A tyrosine in a loop, with a leucine and a proline nearby, marks the site on this target, a DUF3168 domain-containing protein from Alphaproteobacteria. The binder is a nanobody. Every structure and binding verdict here comes from computation rather than experiment.

Target sequence: MNLKADLRARLAADTAIAALVGNAVSWFEKNRADGYPCLILNTIEPGRDYTHEGPDGLDNPRIQFDCYGTTDVQADALALAVRDEMEGSGVWGGSRFGPGFLESENSFTEGEQDGGQRLYRVSLDFTFYHSAI

Starting nanobody: EVQLVESGGGQVETGGSLRLSCQASGSTFSDYIMAWFRQRPGKEREFVATIRSGGGSPTYGSSVKGRFTISRDNAKSTVYLQMNSLKPEDTAVYYCYAFNPASESWGQGTQVTVSS

Residues are numbered sequentially along each chain, not by an antibody scheme, and that tyrosine is the target's Tyr129. Each candidate carries mutations in the nanobody and is compared with the template, the best design so far.

## Candidate 1

Q: What happens with Arg52 to Gly in CDR2, plus Pro101 to Gly and Ala102 to Asp in CDR3?

A: Arg52 forms a salt bridge with target Asp49 and hydrogen bonds to the Leu58 backbone. Pro101 rests against target Leu58 and Ser131, and both CDR3 residues bond through their backbones to target Arg96. The combination is computed to be highly unfavorable. No reliable binding pose emerges, perhaps because a charge pair is lost and glycines loosen the loops.

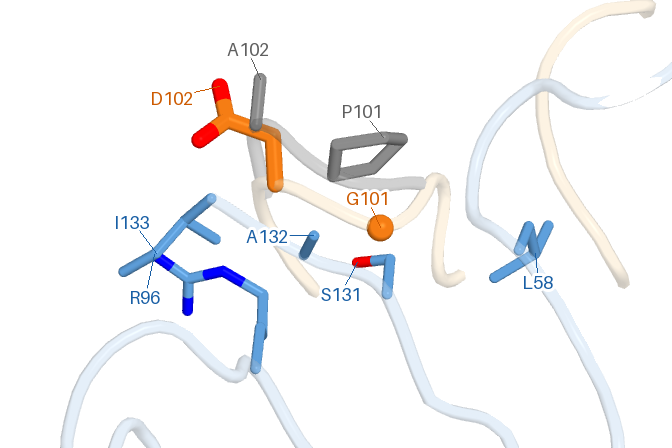
Pro101 to Gly and Ala102 to Asp near target Leu58, Arg96 and Ser131, with old side chains gray, new ones orange and target residues blue. Here and below, any dashes link polar atoms that lie close in one sampled model; the text goes by what most predictions agree on, which may be fewer bonds.

## Candidate 2

Q: How does Tyr97 to Asn fare in CDR3?

A: Tyr97 lies against target Pro99 and Tyr129. The mutation is expected to reduce affinity sharply. The complex becomes uncertain, suggesting that a small amide cannot replace the ring's packing in this template.

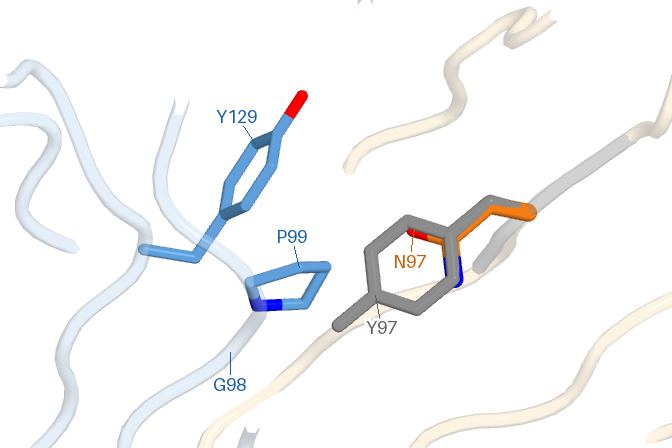
Tyr97 to Asn, overlaid on the template's pose, near target Pro99 and Tyr129.

## Candidate 3

Q: What comes of Ile33 to Glu in CDR1, with Phe99 to Leu and Pro101 to Asp in CDR3?

A: Ile33 touches target Leu58 and Tyr129, and Pro101 meets Leu58 and Ser131. Phe99 nestles among target Leu58, Arg96, Phe97, Gly98, Tyr129, His130 and Ser131. By the score, this candidate is far inferior. It cannot be placed with confidence, possibly because two acids now face a largely nonpolar patch.

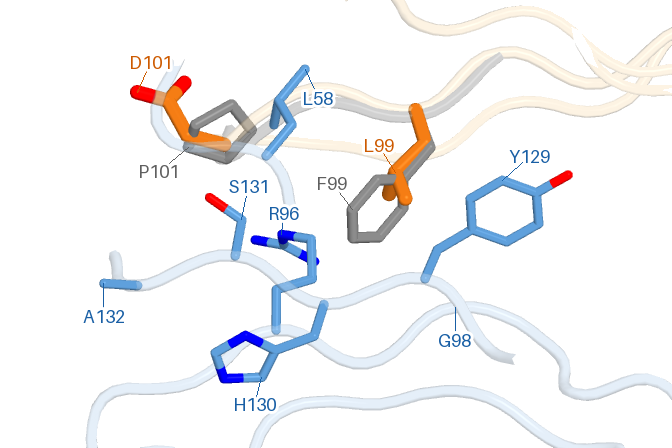
Phe99 to Leu and Pro101 to Asp, overlaid on the template's pose, near target Leu58, Arg96 and Tyr129.

## Candidate 4

Q: What does the charge reversal Glu104 to Arg do?

A: Glu104, in CDR3, hydrogen bonds to target Ser89. A large reduction in affinity is expected. No dependable pose remains; arginine probably forfeits that bond and may repel target Arg96.

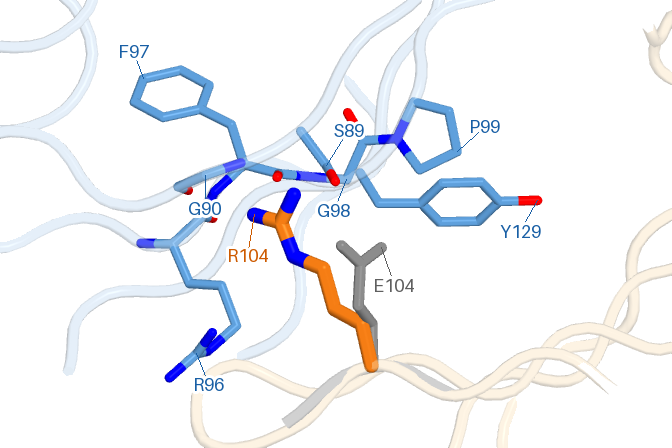
Glu104 to Arg, overlaid on the template's pose, near target Ser89 and Arg96.

## Candidate 5

Q: How does Tyr97 to His compare?

A: The tyrosine contacts target Pro99 and Tyr129. Histidine is computed to be strongly unfavorable. The binding mode is unresolved, and the smaller, more polar ring may fail to span both residues.

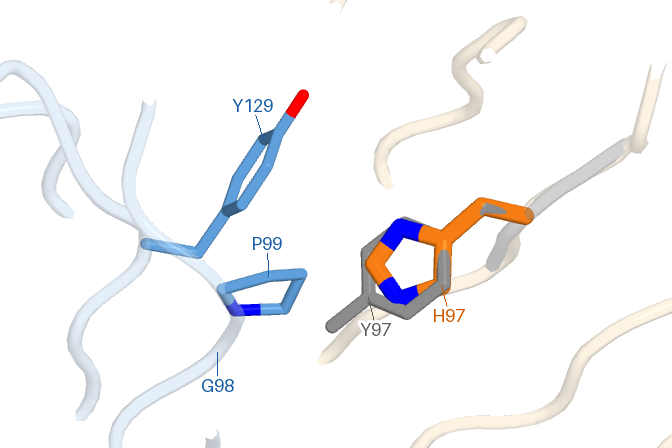
Tyr97 to His, overlaid on the template's pose, beside target Pro99 and Tyr129.

## Candidate 6

Q: What follows from Asp31 to Asn in CDR1?

A: Asp31 only grazes target Leu58. The candidate is about equal by the score, so the template stays. Asparagine makes the same faint contact, suggesting that charge matters little at this edge.

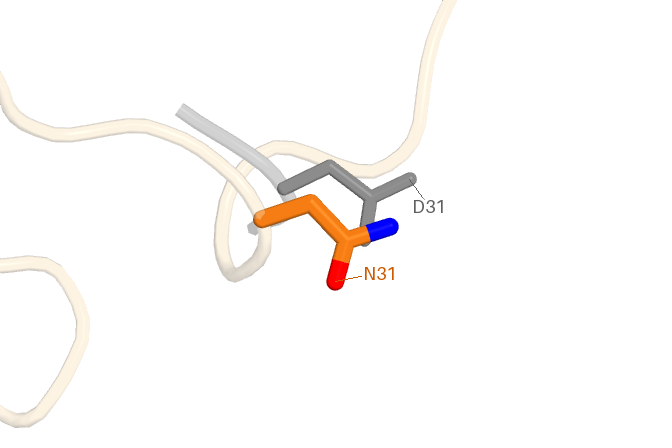
Asp31 to Asn, with no target residue close enough to draw.

## Candidate 7

Q: What is the effect of Phe99 to Ser?

A: Phe99 fills the space bounded by target Leu58, Arg96 to Gly98, and Tyr129 to Ser131. Serine is expected to reduce affinity greatly. No convincing complex forms in the model, and this single mutation implies that the ring's broad packing anchors the interface.

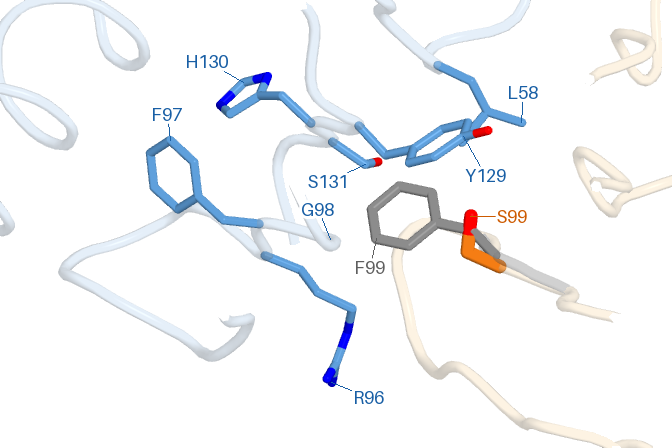
Phe99 to Ser, overlaid on the template's pose, among target Leu58, Arg96 and Tyr129.

## Candidate 8

Q: How do Ile33 to Leu, Arg52 to Asp and Ser103 to Gly fare together?

A: Ile33 meets target Leu58 and Tyr129, Arg52 pairs with target Asp49, and Ser103 in CDR3 brushes target Arg96. The trio is far inferior by the score. Its pose is uncertain; repulsion between the new aspartate and Asp49 is plausible, though not tested alone.

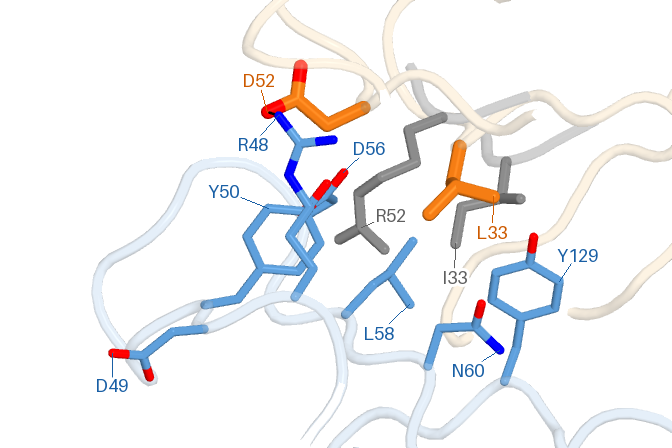
Arg52 to Asp and Ile33 to Leu near target Asp49, Leu58 and Tyr129.

## Candidate 9

Q: What about Phe99 to Met, Asn100 to Ile and Ser103 to Gln, all in CDR3?

A: Phe99 occupies its pocket beside target Tyr129. Asn100 skims target Leu58 and Arg96, and Ser103 skims Arg96. The set is computed to be very unfavorable. It yields no trustworthy pose, perhaps because flexible methionine imitates a flat ring poorly.

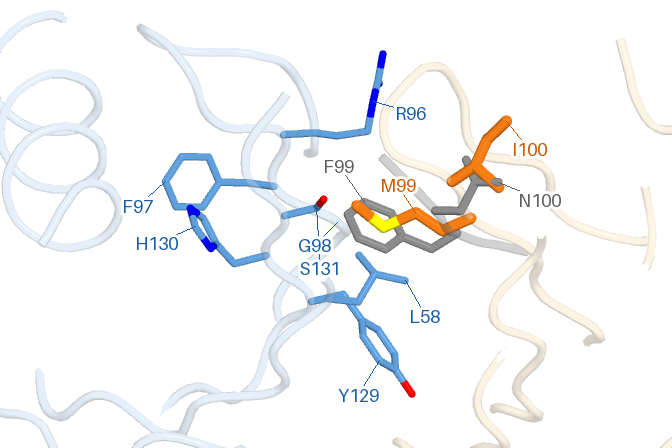
Phe99 to Met and Asn100 to Ile near target Leu58, Arg96 and Tyr129.

## Candidate 10

Q: What does Pro101 to Lys do?

A: Pro101 leans on target Leu58 and Ser131, with its backbone bonded to Arg96. The mutation is expected to enhance affinity, and it joins the template. Lys101 keeps the backbone bond and packs against target Ile133 instead. Its longer reach or freer backbone may help.

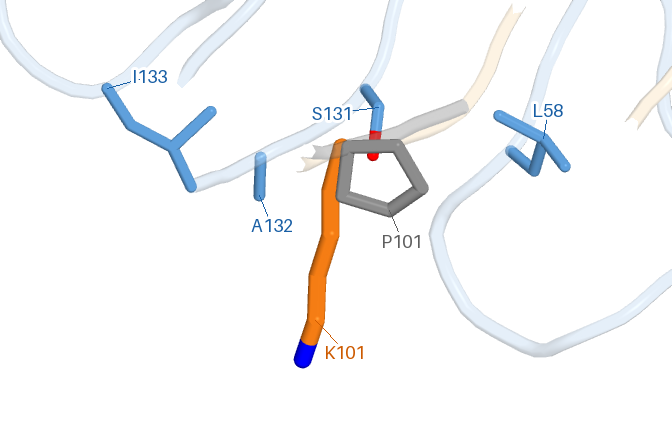
Pro101 to Lys near target Leu58, Ser131 and Ile133.

## Candidate 11

Q: How does Ser103 to Glu turn out?

A: Ser103 makes only glancing contact with target Arg96. The mutation is computed to be roughly neutral and is not kept. Glutamate also just brushes Arg96, forming no salt bridge. Lys101 loses its packing on target Ile133, so that contact alone may not explain the previous gain.

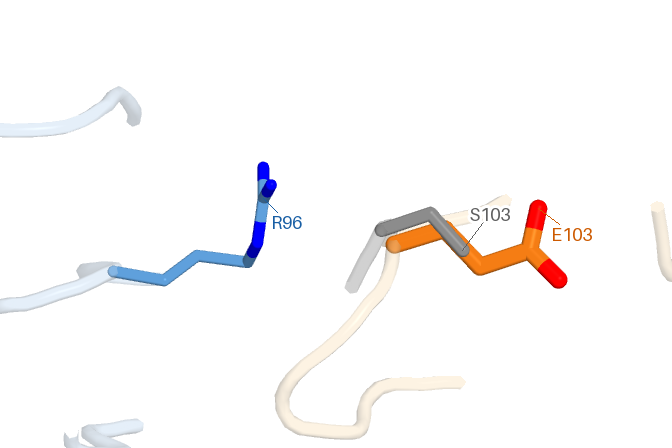
Ser103 to Glu beside target Arg96.

## Candidate 12

Q: What results from Ile33 to Asn, Ser103 to Gly and Glu104 to Asp?

A: On the target, Ile33 covers Leu58 and Tyr129, Ser103 grazes Arg96, and Glu104 bonds to Ser89. Greatly reduced affinity is expected. The nanobody has no assured placement. A polar residue at 33 or a shorter acid at 104 could be responsible, as could a looser loop.

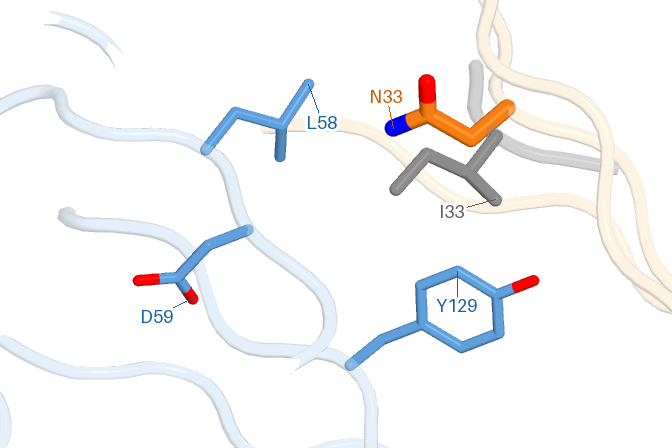
Ile33 to Asn near target Leu58 and Tyr129.

## Candidate 13

Q: What happens with Ile33 to Ala, plus Ser53 to Pro and Gly56 to Trp in CDR2?

A: Ile33 sits against target Leu58 and Tyr129, Ser53 lightly touches target Gly54 and Pro55, and Gly56 has no lasting contact. The combination is computed to be favorable and becomes the template.

Ala33 retains the Tyr129 contact, Pro53 packs against target Asp56 and Leu58, and Trp56 finds no steady partner. Arg52 gains a salt bridge to target Asp56 and loses packing against target Arg48, while Tyr97 stops packing on Tyr129. A smaller residue at 33 may let CDR2 settle over Leu58, but no mutation can take the credit alone.

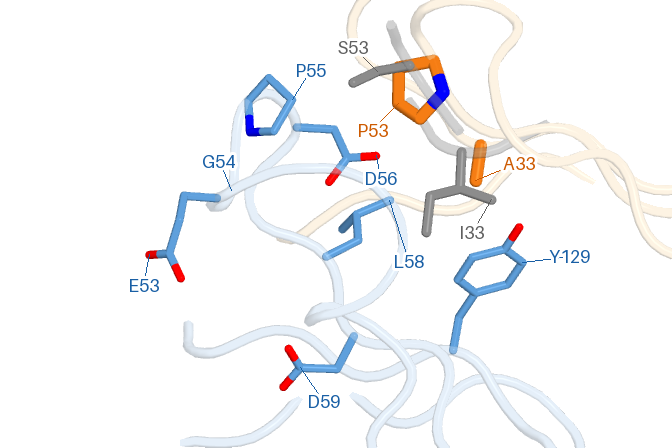
Ile33 to Ala and Ser53 to Pro near target Asp56, Leu58 and Tyr129.

## Candidate 14

Q: How do Ala33 to Asn, Arg52 to Lys and Ala102 to Ser compare?

A: Ala33 touches target Tyr129, Arg52 engages target Asp56 and the Leu58 backbone, and the Ala102 backbone bonds to target Arg96. This candidate is markedly inferior by the score. With no reliable pose, the cause is open: lysine may not reproduce both arginine interactions, or asparagine may be too polar beside Tyr129.

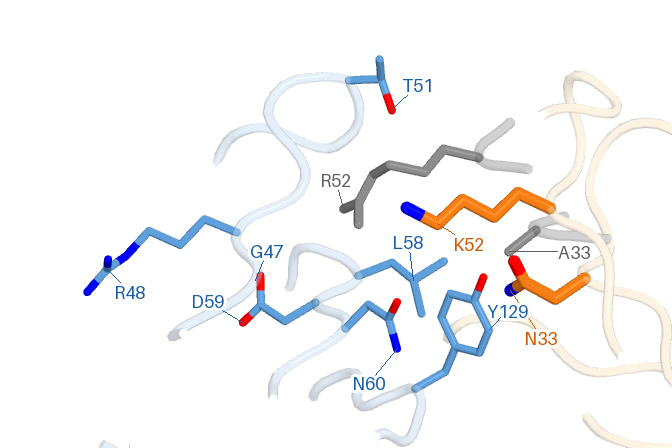
Arg52 to Lys and Ala33 to Asn near target Arg48, Leu58 and Tyr129.

## Candidate 15

Q: What comes of Phe99 to Ile, Lys101 to Asn and Glu104 to Thr?

A: Phe99 fills its pocket, the Lys101 backbone bonds to target Arg96, and Glu104 bonds to target Ser89. The mutations are expected to reduce affinity steeply. Ile99 packs only against Arg96 and Tyr129, Asn101 keeps the backbone bond, and Thr104 merely grazes Arg96. Thinner packing and the missing Ser89 bond probably both contribute.

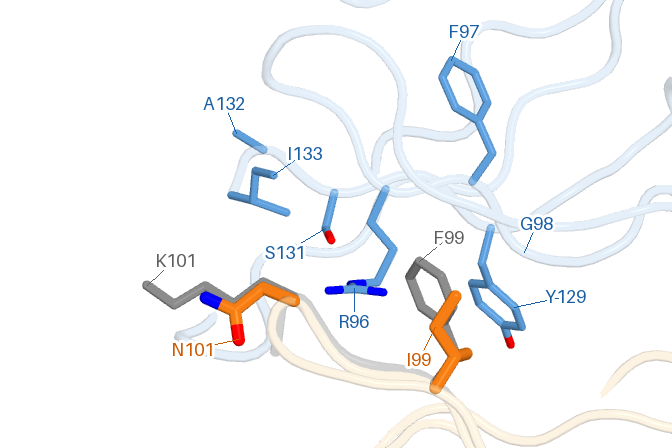
Phe99 to Ile and Lys101 to Asn near target Arg96, Tyr129 and Ile133.

## Candidate 16

Q: What is the effect of Tyr97 to Glu?

A: Tyr97 now rests on target Pro99 alone. Glutamate is computed to be highly unfavorable. No clear pose emerges, possibly because burying a charge against proline is costly.

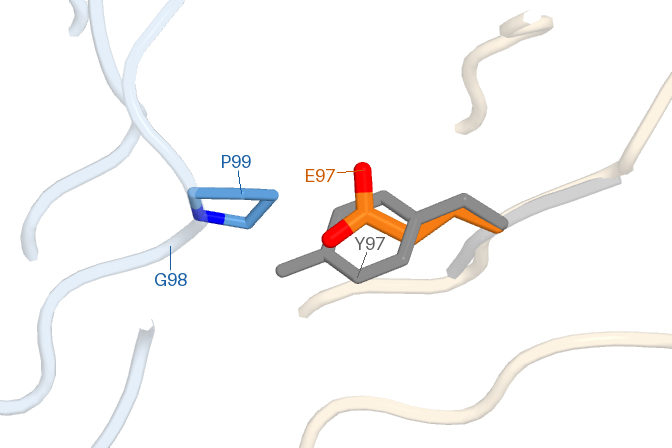
Tyr97 to Glu, overlaid on the template's pose, near target Gly98 and Pro99.

## Candidate 17

Q: What about Pro53 to Ile, Phe99 to Glu and Ala102 to His?

A: Pro53 contacts target Asp56 and Leu58, Phe99 sits in its pocket, and the Ala102 backbone bonds to target Arg96. By the score, the result is far inferior. The complex is poorly defined, and an acid in the phenylalanine's place is the likeliest of the three causes.

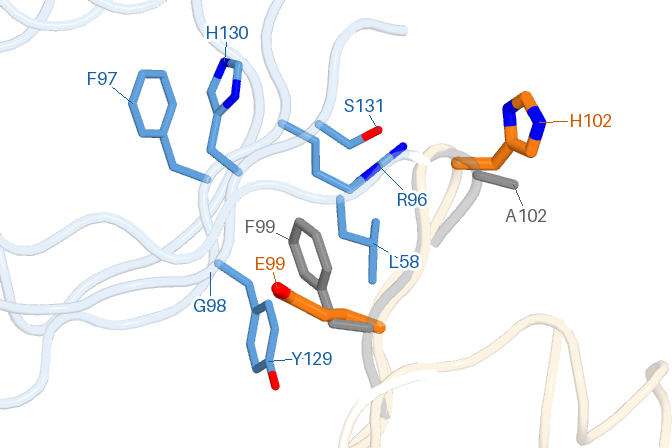
Phe99 to Glu and Ala102 to His, overlaid on the template's pose, near target Leu58, Arg96 and Tyr129.

## Candidate 18

Q: How does Tyr97 to Asn fare on the present template?

A: Tyr97 lies against target Pro99. The candidate is superior by the score and becomes the template. Asn97 keeps that contact, while nanobody Thr50 gains packing against target Phe101, and Lys101 against target Ala132.

The same mutation is strongly unfavorable in candidate 2, where the ring it replaces also touches Tyr129. With that contact already gone, a small uncharged residue may let the surfaces settle closer, without glutamate's charge penalty.

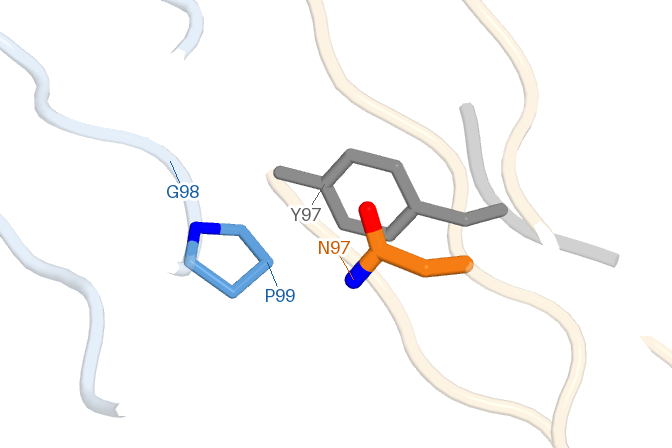
Tyr97 to Asn beside target Gly98 and Pro99.

## The best design

Candidate 18 is the best overall, far superior to the start by the score. It carries Ile33 to Ala, Ser53 to Pro, Gly56 to Trp, Tyr97 to Asn and Pro101 to Lys, and its interface is predicted with confidence.

Final nanobody: EVQLVESGGGQVETGGSLRLSCQASGSTFSDYAMAWFRQRPGKEREFVATIRPGGWSPTYGSSVKGRFTISRDNAKSTVYLQMNSLKPEDTAVYYCNAFNKASESWGQGTQVTVSS

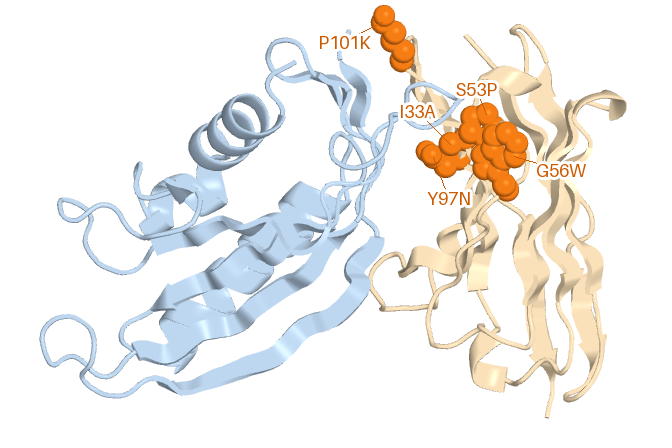
The final complex, with the target pale blue, the nanobody pale orange and the side chains that differ from the start as orange spheres.

## What this target wants

The predictions favor phenylalanine at nanobody position 99, set among target Leu58, Arg96 and Tyr129. They also favor keeping Glu104 for target Ser89 and, on evidence from combined mutations only, Arg52 for a target aspartate and the Leu58 backbone. Lysine suits position 101, whose backbone joins that of Ala102 in holding target Arg96.

Small Ala33 and rigid Pro53, favored as a set with Trp56, cover target Tyr129 and Leu58. In that setting, uncharged asparagine is preferred at 97, whereas the starting design prefers tyrosine. Framework Phe37, Phe47 and Trp106 cover target Pro99 and Phe101, and CDR2 Thr50 bonds to Tyr129, though none is tested by mutation.

The predictions argue against replacing Phe99, reversing the charge at 104 or putting an acid at 97, and less directly against polar residues at 33. The mutations tried singly at peripheral positions 31 and 103 offer no computed gain.